# Side-chain swaps in a minibinder against Anopheles AGAP008398-PA

The target was AGAP008398-PA from Anopheles.

Target sequence: MQSLQIVFVVLLAAVSTMEQHEIAKSLAEQCRAELGGELPEDFATKMRLGDLTLDSETAKCTIQCMFAKVGFTLESGAANRDVLIAKLSKGNPTAKAEAFADVCENNEGETACDKAFSLYQCYHKNKSIFD

Starting minibinder: NEEEEDKKKLKKLKEYLEKLKELAKRLAEAAQKGKISEEEFKAAMELIIEVVDIILIFQLFPPNDKQMEELEKKFNKVYEIVMEILEKAEQQ

Here is the predicted structure of the unmutated complex.
């Protein structure tokens, strides 16, 4: 009886997580709406390709909003080393996730949005760490 | 080109998620029918969630070919384990 209730709770949480299989697009639109700005139609594609011309204030703040929601950055825009390593280690050897954090965790910028954009740029410039 | 390669990777990620979602639904049905134990259900779902987490991260931080290869290996292993559990449970 109690075990069946636990099974239902785990199932509902898992199904809810899996319904967000388009999380990058959904998260970007959620963040854009919260910020009240405009993004180019191809924002998600440009972000994934590391397009450095994606540097408007709305684009940078959308990236920070997305990163903060998944835990990659704090509200300040500063990289969250522990979360970066934990999440990237799921799809990579832990040593490579740690190497990435060593290179990119000191993301600098005047604002939270600038800091998040620096982390975004650092990832795309240092993807070879994961080769 | 780079954009075409990224689209192929995104399509693959979506295919993996769709298959994992179906496995999760079948696991839930088996658990509700008492055909798998709570412990077996939890273990199988944890394997699925581990792969789902990787896929969601790769939607935000695009993977290279080596990362996609390692994901495919992990996906195939998890898929086989869960399918064996389901096939046994669903024959009861």
């Amino acid at each position: 009886m109690q075990s069946l209730q636990i099974v239902f709770v785990v199932l509902l949480a898992a199904v809810s997580t899996m319904e967000q299989h388009e999380i990058a697009k959904s998260l970007a639109e959620q963040c854009r709406a919260e910020l009240g700005g405009e993004l180019p139609e191809d924002f998600a594609t440009k972000m994934r390709l590391g397009d450095l011309t994606l540097d408007s204030e709305t684009a940078k703040c959308t990236i920070q909003c997305m990163f903060a929601k998944v835990g990659f950055t704090l509200e300040s825009g500063a990289a969250n080393r522990d979360v970066l390593i934990a999440k990237l280690s799921k799809g990579n050897p832990t040593a490579k996730a740690e190497a990435f954090a060593d290179v990119c965790e000191n993301n600098e910028g005047e604002t939270a949005c600038d800091k998040a954009f620096s982390l975004y740029q650092c990832y795309h410039k240092n993807k070879s760490i994961f080769d | 080109n780079e954009e075409e390669e990224d689209k192929k990777k995104l399509k693959k990620l979506k295919e993996y998620l769709e298959k994992l979602k179906e496995l999760a639904k079948r696991l839930a049905e088996a658990a509700q029918k008492g055909k798998i134990s709570e412990e077996e259900f939890k273990a199988a779902m944890e394997l699925i969630i581990e792969v789902v987490d990787i896929i969601l991260i790769f939607q935000l931080f695009p993977p290279n070919d080596k990362q996609m290869e390692e994901l495919e290996k992990k996906f195939n292993k998890v898929y086989e384990i869960v399918m064996e559990i389901l096939e046994k449970a669903e024959q009861q």

All structures and binding outcomes here were computed, and none was measured experimentally.

## Arginine in place of Glu70

This swap in the binder's third helix outperformed the starting design in silico. Glu70 had made no lasting contact. Arg70 hydrogen-bonded to the target's Asn92 and the backbone of Phe130 and Asp131, and lay against Pro93 and Lys96. Arginine's long reach and multiple hydrogen-bond donors probably outweighed the nearby positive charge of Lys96. The variant became the parent, the design on which further swaps were made.

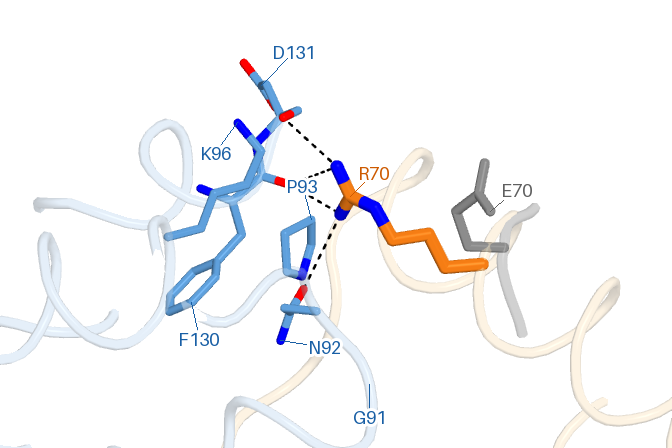
Arginine in place of Glu70 near Asn92, Lys96, Phe130 and Asp131, with the old side chain gray, the new one orange and target residues blue. Each close-up shows one of several predicted models, with close polar atoms joined by dashes; the text follows the consensus of the predictions, so the two can differ.

## Alanine in place of Lys21, glutamate in place of Gln59, phenylalanine in place of Leu60

The variant matched the parent in silico and was not kept. In the first helix, Ala21 gave up a salt bridge to the target's Glu19. In the second, Glu59 hydrogen-bonded to the backbone of target Ala24 instead of His21 and Ile23. Phe60 retained leucine's hydrophobic partners, the target's Ala24, Leu27, Val70 and Phe72, and added Met66. The binder also shifted position, blurring the individual effects.

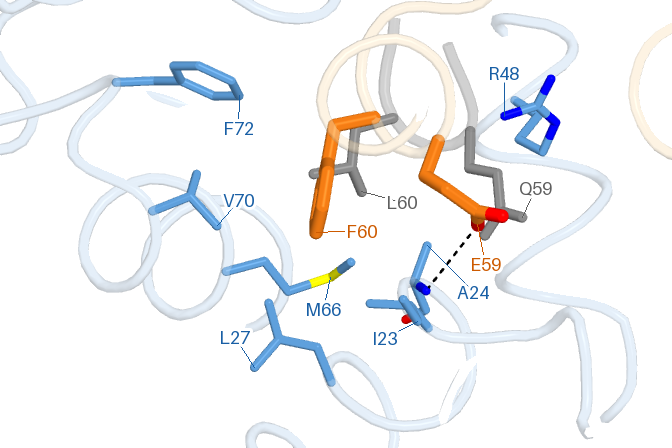
Phenylalanine in place of Leu60 and glutamate in place of Gln59, near target Ile23, Ala24, Leu27 and Met66.

## Glutamine in place of both Glu18 and Ile54

This pair underperformed the parent in silico by a wide margin. Position 18 lost only a faint contact with the target's His21. Gln54, in the second helix, stayed against target Lys90 and Gly91 and added a hydrogen bond to the Lys90 backbone, but binder Arg70 lost its bond to Asn92. A polar amide may suit this spot less than isoleucine's hydrocarbon, although neither swap was tested alone.

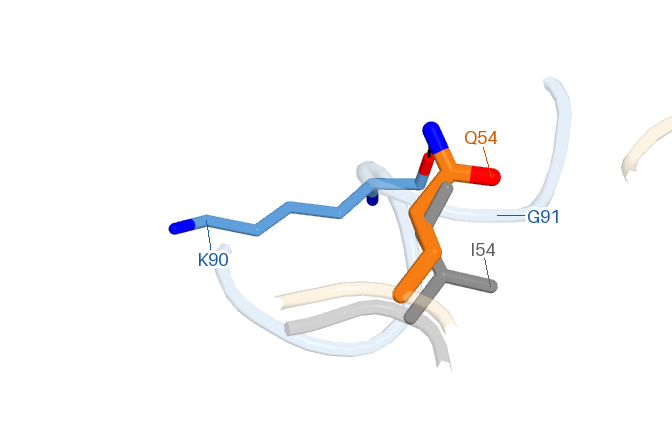
Glutamine in place of Ile54, beside target Lys90 and Gly91.

## Methionine in place of Asp6, leucine in place of Glu18, tryptophan in place of Leu60

In silico, the variant underperformed the parent. Met6 touched the target's Arg48 and Leu49 but could not keep aspartate's salt bridge to Arg48, and Leu18 found no partner. Trp60 traded target Val70 and Phe72 for Met47 and Met66, while binder residues 58 and 59 lost contacts. The bulky indole may have unsettled that stretch of helix.

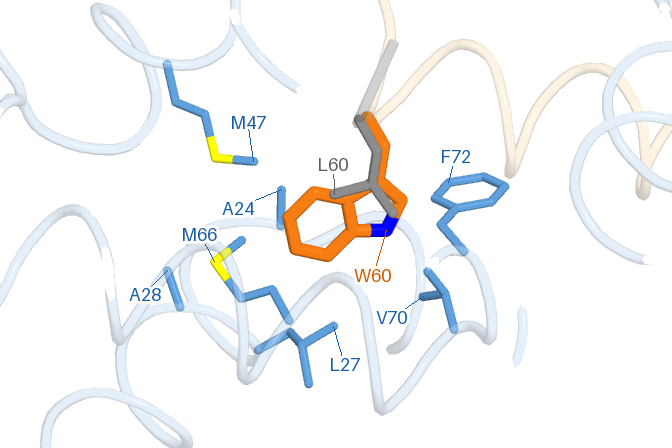
Tryptophan in place of Leu60, among target Leu27, Met47, Met66, Val70 and Phe72.

## Leucine in place of Phe41, aspartate in place of Glu50, glycine in place of Pro62

Together these outperformed the parent in silico, and all three were carried forward. Leu41 touched the target's Val7 instead of Phe8. Asp50 formed a salt bridge with target Lys90, where the longer glutamate had held no steady contact.

In the loop after the second helix, Gly62 made a backbone-to-backbone hydrogen bond with target Arg48 and kept the bond to Lys127. Unlike proline, glycine has a backbone NH and bends freely. Binder Lys14 also gained a salt bridge to target Glu22. Either the new charge pairs or the freer loop could have helped.

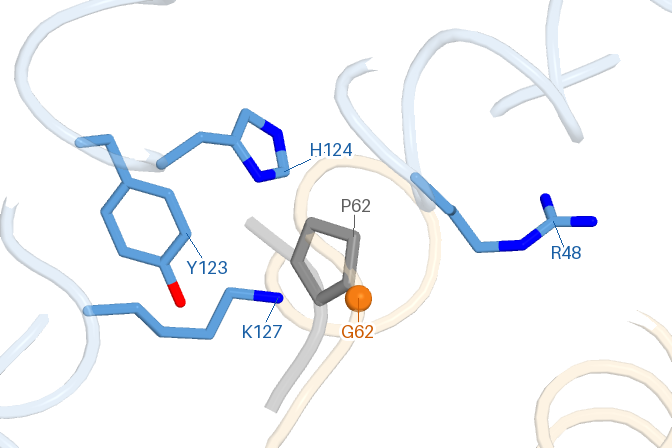
Glycine in place of Pro62, near target Arg48, Tyr123, His124 and Lys127.

## Isoleucine in place of Leu20, arginine in place of Lys21

The result was a tie with the parent in silico, so neither swap was kept. Leu20 had only grazed the target's Met18, and Ile20 made no lasting contact. Arg21 moved from target Met18 and Glu19 to Ser16. Contacts with the target's N-terminal segment reshuffled without apparent benefit.

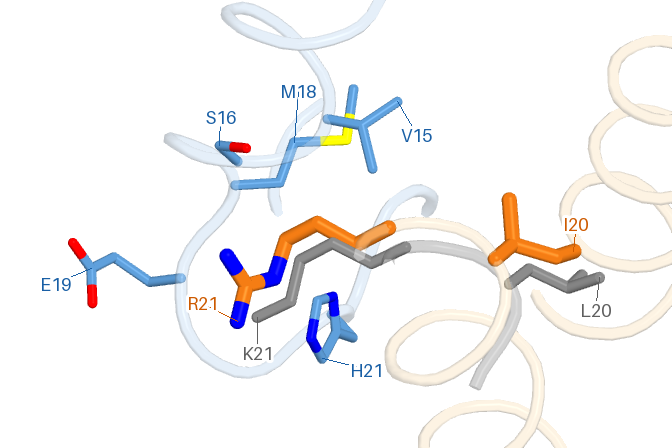
Arginine in place of Lys21 and isoleucine in place of Leu20, near target Ser16, Met18 and Glu19.

## Histidine in place of Lys66, tryptophan in place of Lys74

These third-helix swaps underperformed the parent in silico. His66 touched the target's Asp131, as lysine had. Trp74 rested on target Lys90 and Gly91 but lost lysine's hydrogen bond to the Lys90 backbone. Removing positive charge beside Asp131 or adding bulk beside Lys90 may have hurt, but the contacts did not settle which.

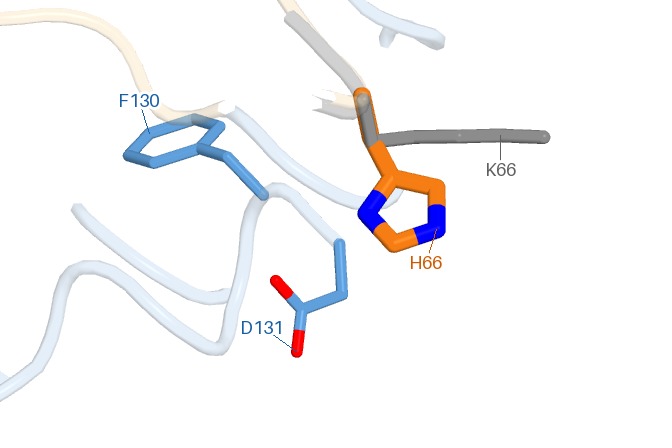
Histidine in place of Lys66, beside target Phe130 and Asp131.

## Arginine in place of Lys21, leucine in place of Ala31, isoleucine in place of Phe58

This variant ran level with the parent in silico and was set aside. Arg21 added the target's Val15 to its contacts with Met18 and Glu19, and Leu31 reached target Leu4. Ile58, like phenylalanine, only brushed target Arg48. Extra contact with the N-terminal segment seemed to count for little.

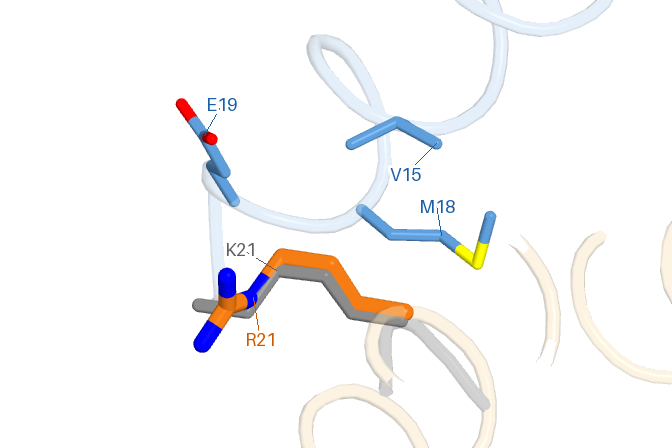
Arginine in place of Lys21, near target Val15, Met18 and Glu19.

## Glutamate in place of Gln59

On its own, this swap neither outperformed nor underperformed the parent in silico, and it was not retained. Glu59 kept hydrogen bonds to the backbone of the target's Ile23 and Ala24, whose NH groups can donate to either an amide or a carboxylate. The bond to the His21 backbone disappeared, consistent with glutamate lacking a side-chain donor, as did a backbone bond to target Arg48.

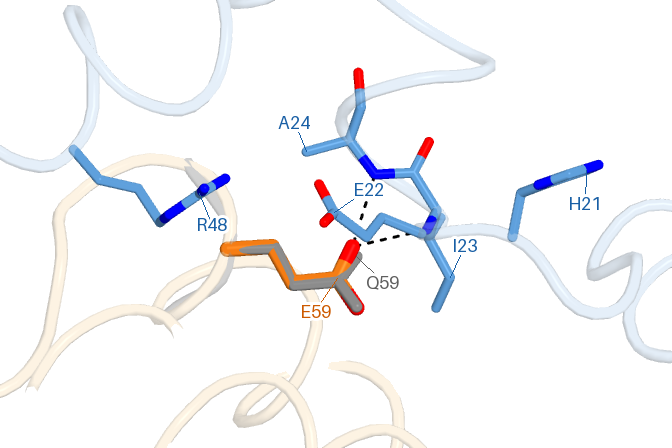
Glutamate in place of Gln59, near target His21, Glu22, Ile23 and Ala24.

## Valine in place of Ile54

Valine performed about as well as the parent in silico, and isoleucine stayed. Both side chains sat against the target's Lys90 and Gly91. A slightly smaller branched hydrocarbon apparently sufficed, which fit the idea that polarity had been the trouble with Gln54.

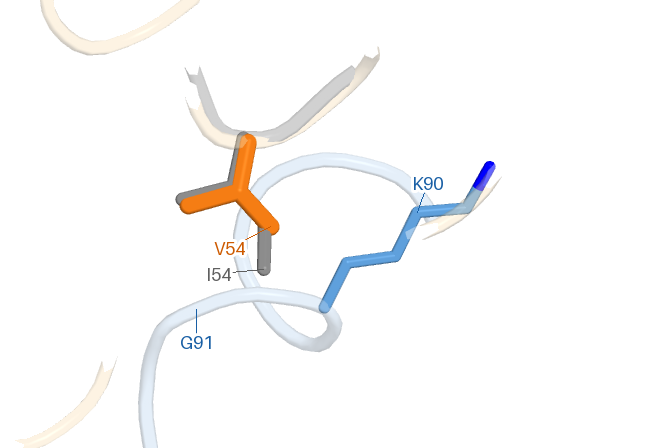
Valine in place of Ile54, beside target Lys90 and Gly91.

## Alanine in place of Lys21, proline in place of Gly62

The variant underperformed the parent in silico. Ala21 kept the target's Met18 but lost Glu19. Pro62 leaned on target Arg48 and His124 and hydrogen-bonded through its backbone to Tyr123, replacing glycine's bonds to Arg48 and Lys127. Binder Lys14 also lost its salt bridge. Since Ala21 had appeared in a neutral variant, restoring proline was the likelier cause.

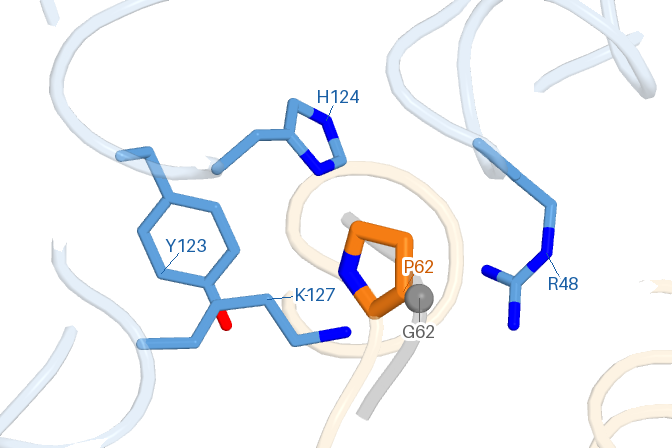
Proline in place of Gly62, near target Arg48, Tyr123, His124 and Lys127.

## Alanine in place of Phe58, glutamate in place of Gln59

This combination outperformed the parent in silico and replaced it. Glu59 again bonded to the backbone of the target's Ile23 and Ala24. Ala58 made only glancing contact with target Arg48, as phenylalanine had, while binder Phe61 gained a backbone hydrogen bond to target Lys127.

Glu59 alone had been neutral on the same parent, which pointed to Ala58, by itself or in partnership with Glu59. Its own contacts did not explain the gain. Trimming an underused ring may have let the helix settle closer, something the still bulky Ile58 might not have allowed.

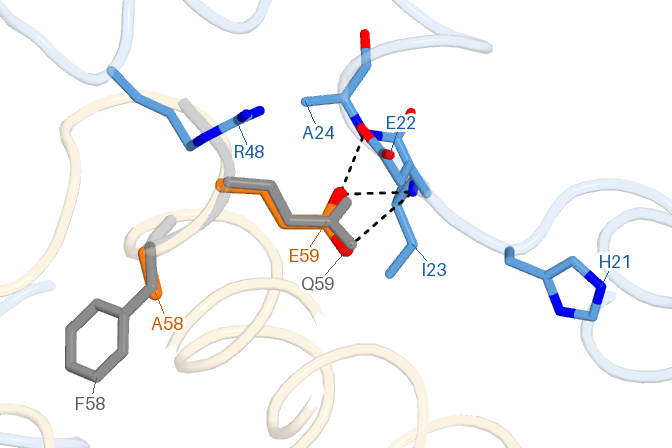
Glutamate in place of Gln59 and alanine in place of Phe58, near target Ile23, Ala24 and Arg48.

## Tyrosine in place of Asp6, aspartate in place of Glu38, serine in place of Asp53

The parent stayed, as this variant underperformed it in silico. Tyr6 lost the salt bridge to the target's Arg48 and the contact with Leu49, while Asp38 newly touched target Leu4. Ser53, short and uncharged, gave up salt bridges to target Lys87 and Lys90. Stripping acids from these basic surfaces was a plausible cause.

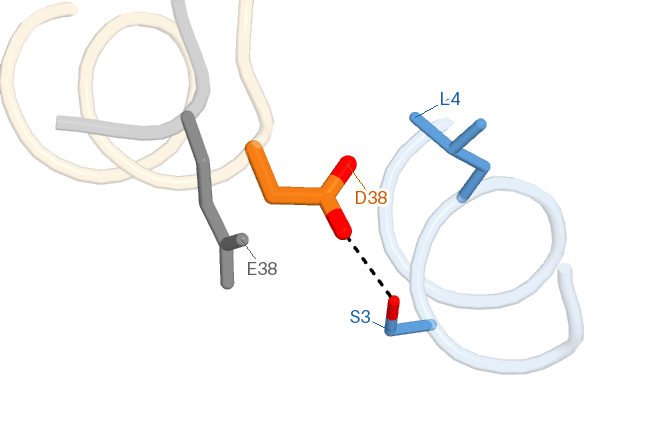
Aspartate in place of Glu38, near target Ser3 and Leu4.

## Alanine in place of Leu17, arginine in place of Glu18, valine in place of Phe61

These swaps left performance in silico about unchanged and were not kept. Ala17 moved from the target's Ile23 to Met18 and Glu19, and Arg18 exchanged a hydrogen bond to target His21 for contact with Glu19. Val61 lost target Phe72 but still reached Phe67 and Tyr123, and its backbone bond moved from Lys127 to His124. That aromatic patch seemed to accept a smaller hydrophobic residue, at least in this combination.

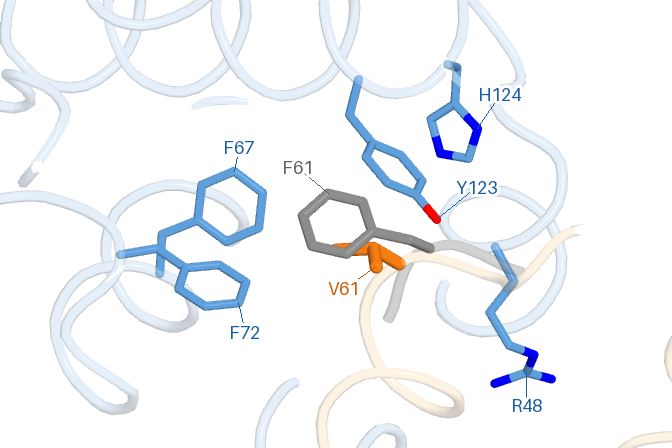
Valine in place of Phe61, near target Phe67, Phe72, Tyr123 and His124.

## Glutamine in place of Asp6, threonine in place of Val52

The variant was on a par with the parent in silico and went no further. Gln6 kept contact with the target's Leu49 but lost the Arg48 salt bridge. Thr52, like valine, only skimmed target Ile23. The Asp6 bridge therefore looked dispensable, shifting suspicion in the earlier Tyr6 variant toward Ser53 or tyrosine's bulk.

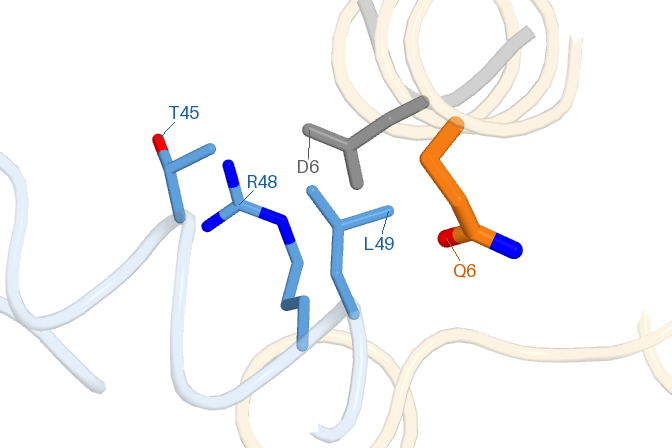
Glutamine in place of Asp6, near target Thr45, Arg48 and Leu49.

## Phenylalanine in place of Leu10, proline in place of Leu17, aspartate in place of Asn64

This set underperformed the parent in silico. Phe10 kept leucine's contacts with the target's Glu22 and Arg48. Pro17 lost target Ile23 and put a helix breaker inside the first helix. In the loop, Asn64 had hydrogen-bonded to target Asp131 and the Lys127 backbone, whereas Asp64 lost those bonds and faced Asp131 with a like charge. Repulsion, helix distortion or both could have been responsible.

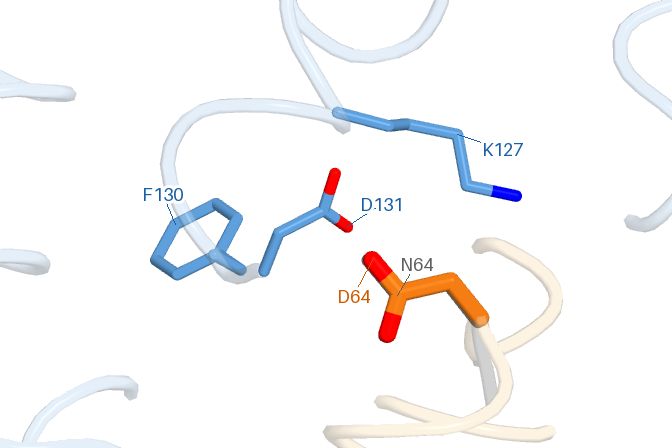
Aspartate in place of Asn64, near target Lys127, Phe130 and Asp131.

## Alanine in place of Glu2, glutamate in place of Ala24, methionine in place of Lys25

No clear difference from the parent emerged in silico, and the swaps were dropped. Ala2 loosened contact with the target's Leu49, Glu24 lost a faint touch on target Val10, and Met25 lost target Met18. These peripheral contacts apparently mattered little, as did binder Lys74's hydrogen bond, which also disappeared.

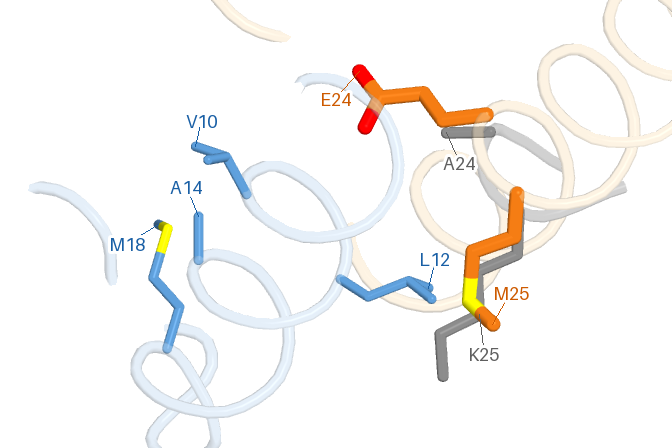
Glutamate in place of Ala24 and methionine in place of Lys25, near target Val10, Ala14 and Met18.

## Glutamate in place of Lys21, isoleucine in place of Val52

The variant roughly equalled the parent in silico and was not adopted. Glu21 stayed against the target's Met18 and hydrogen-bonded to His21 instead of the Thr17 and Met18 backbone. Ile52 also reached Met18. Even a charge reversal seemed acceptable at binder position 21.

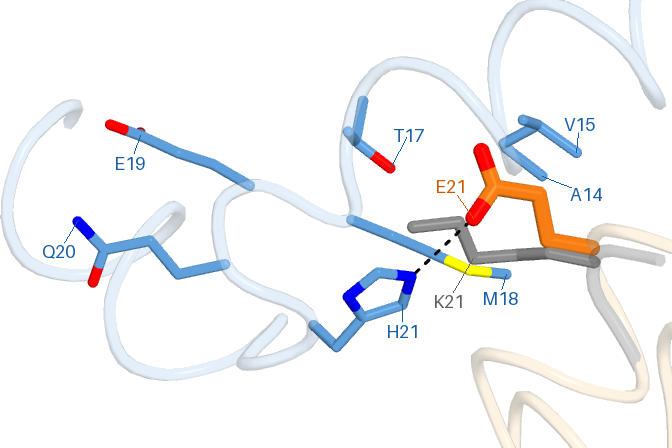
Glutamate in place of Lys21, near target Thr17, Met18 and His21.

## The resulting design

The best design carried Leu41, Asp50, Ala58, Glu59, Gly62 and Arg70. It far outperformed the starting design in silico, and its interface was predicted with confidence.

Final sequence: NEEEEDKKKLKKLKEYLEKLKELAKRLAEAAQKGKISEEELKAAMELIIDVVDIILIAELFGPNDKQMERLEKKFNKVYEIVMEILEKAEQQ

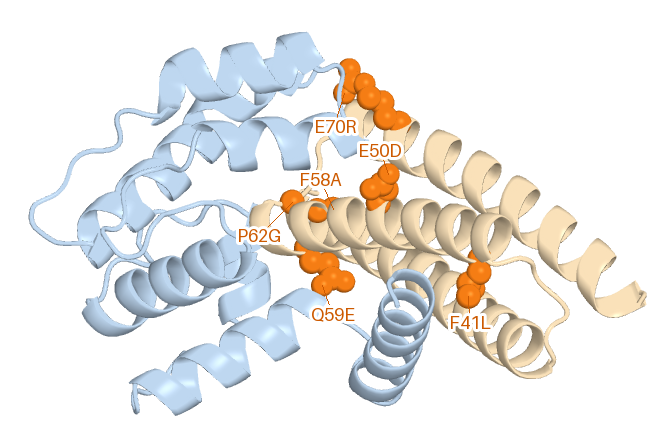
The final complex, with the target pale blue, the binder pale orange and side chains that differ from the start as orange spheres.

## What the predictions favor for this target

The modelled interface centered on the binder's second helix, the following loop and the start of the third helix. The clearest single gain came from arginine at 70, donating hydrogen bonds to the target's Asn92 and the backbone of Phe130 and Asp131. Nearby, the predictions favored a flexible glycine at 62 and a neutral hydrogen-bond donor, asparagine, at 64.

Along the second helix, they favored aspartates at 50 and 53 facing the target's Lys87 and Lys90, and a branched hydrophobic residue at 54. A small residue at 58 did well alongside Glu59, which bonded to the target backbone at Ile23 and Ala24. Binder residues 56, 57, 60 and 61 supplied hydrophobic contact with the target's Ile23, Ala24, Met47, Phe67, Phe72, Leu88 and Tyr123. Binder positions 21 and 52 were permissive, and extra contacts with the target's N-terminal segment brought no evident gain.

The swaps to avoid are less certain, because each came with others. The predictions leaned against glutamine at 54, serine at 53, tryptophan at 60 or 74, histidine at 66, proline at 17 or 62, and an acid at 64 beside the target's Asp131.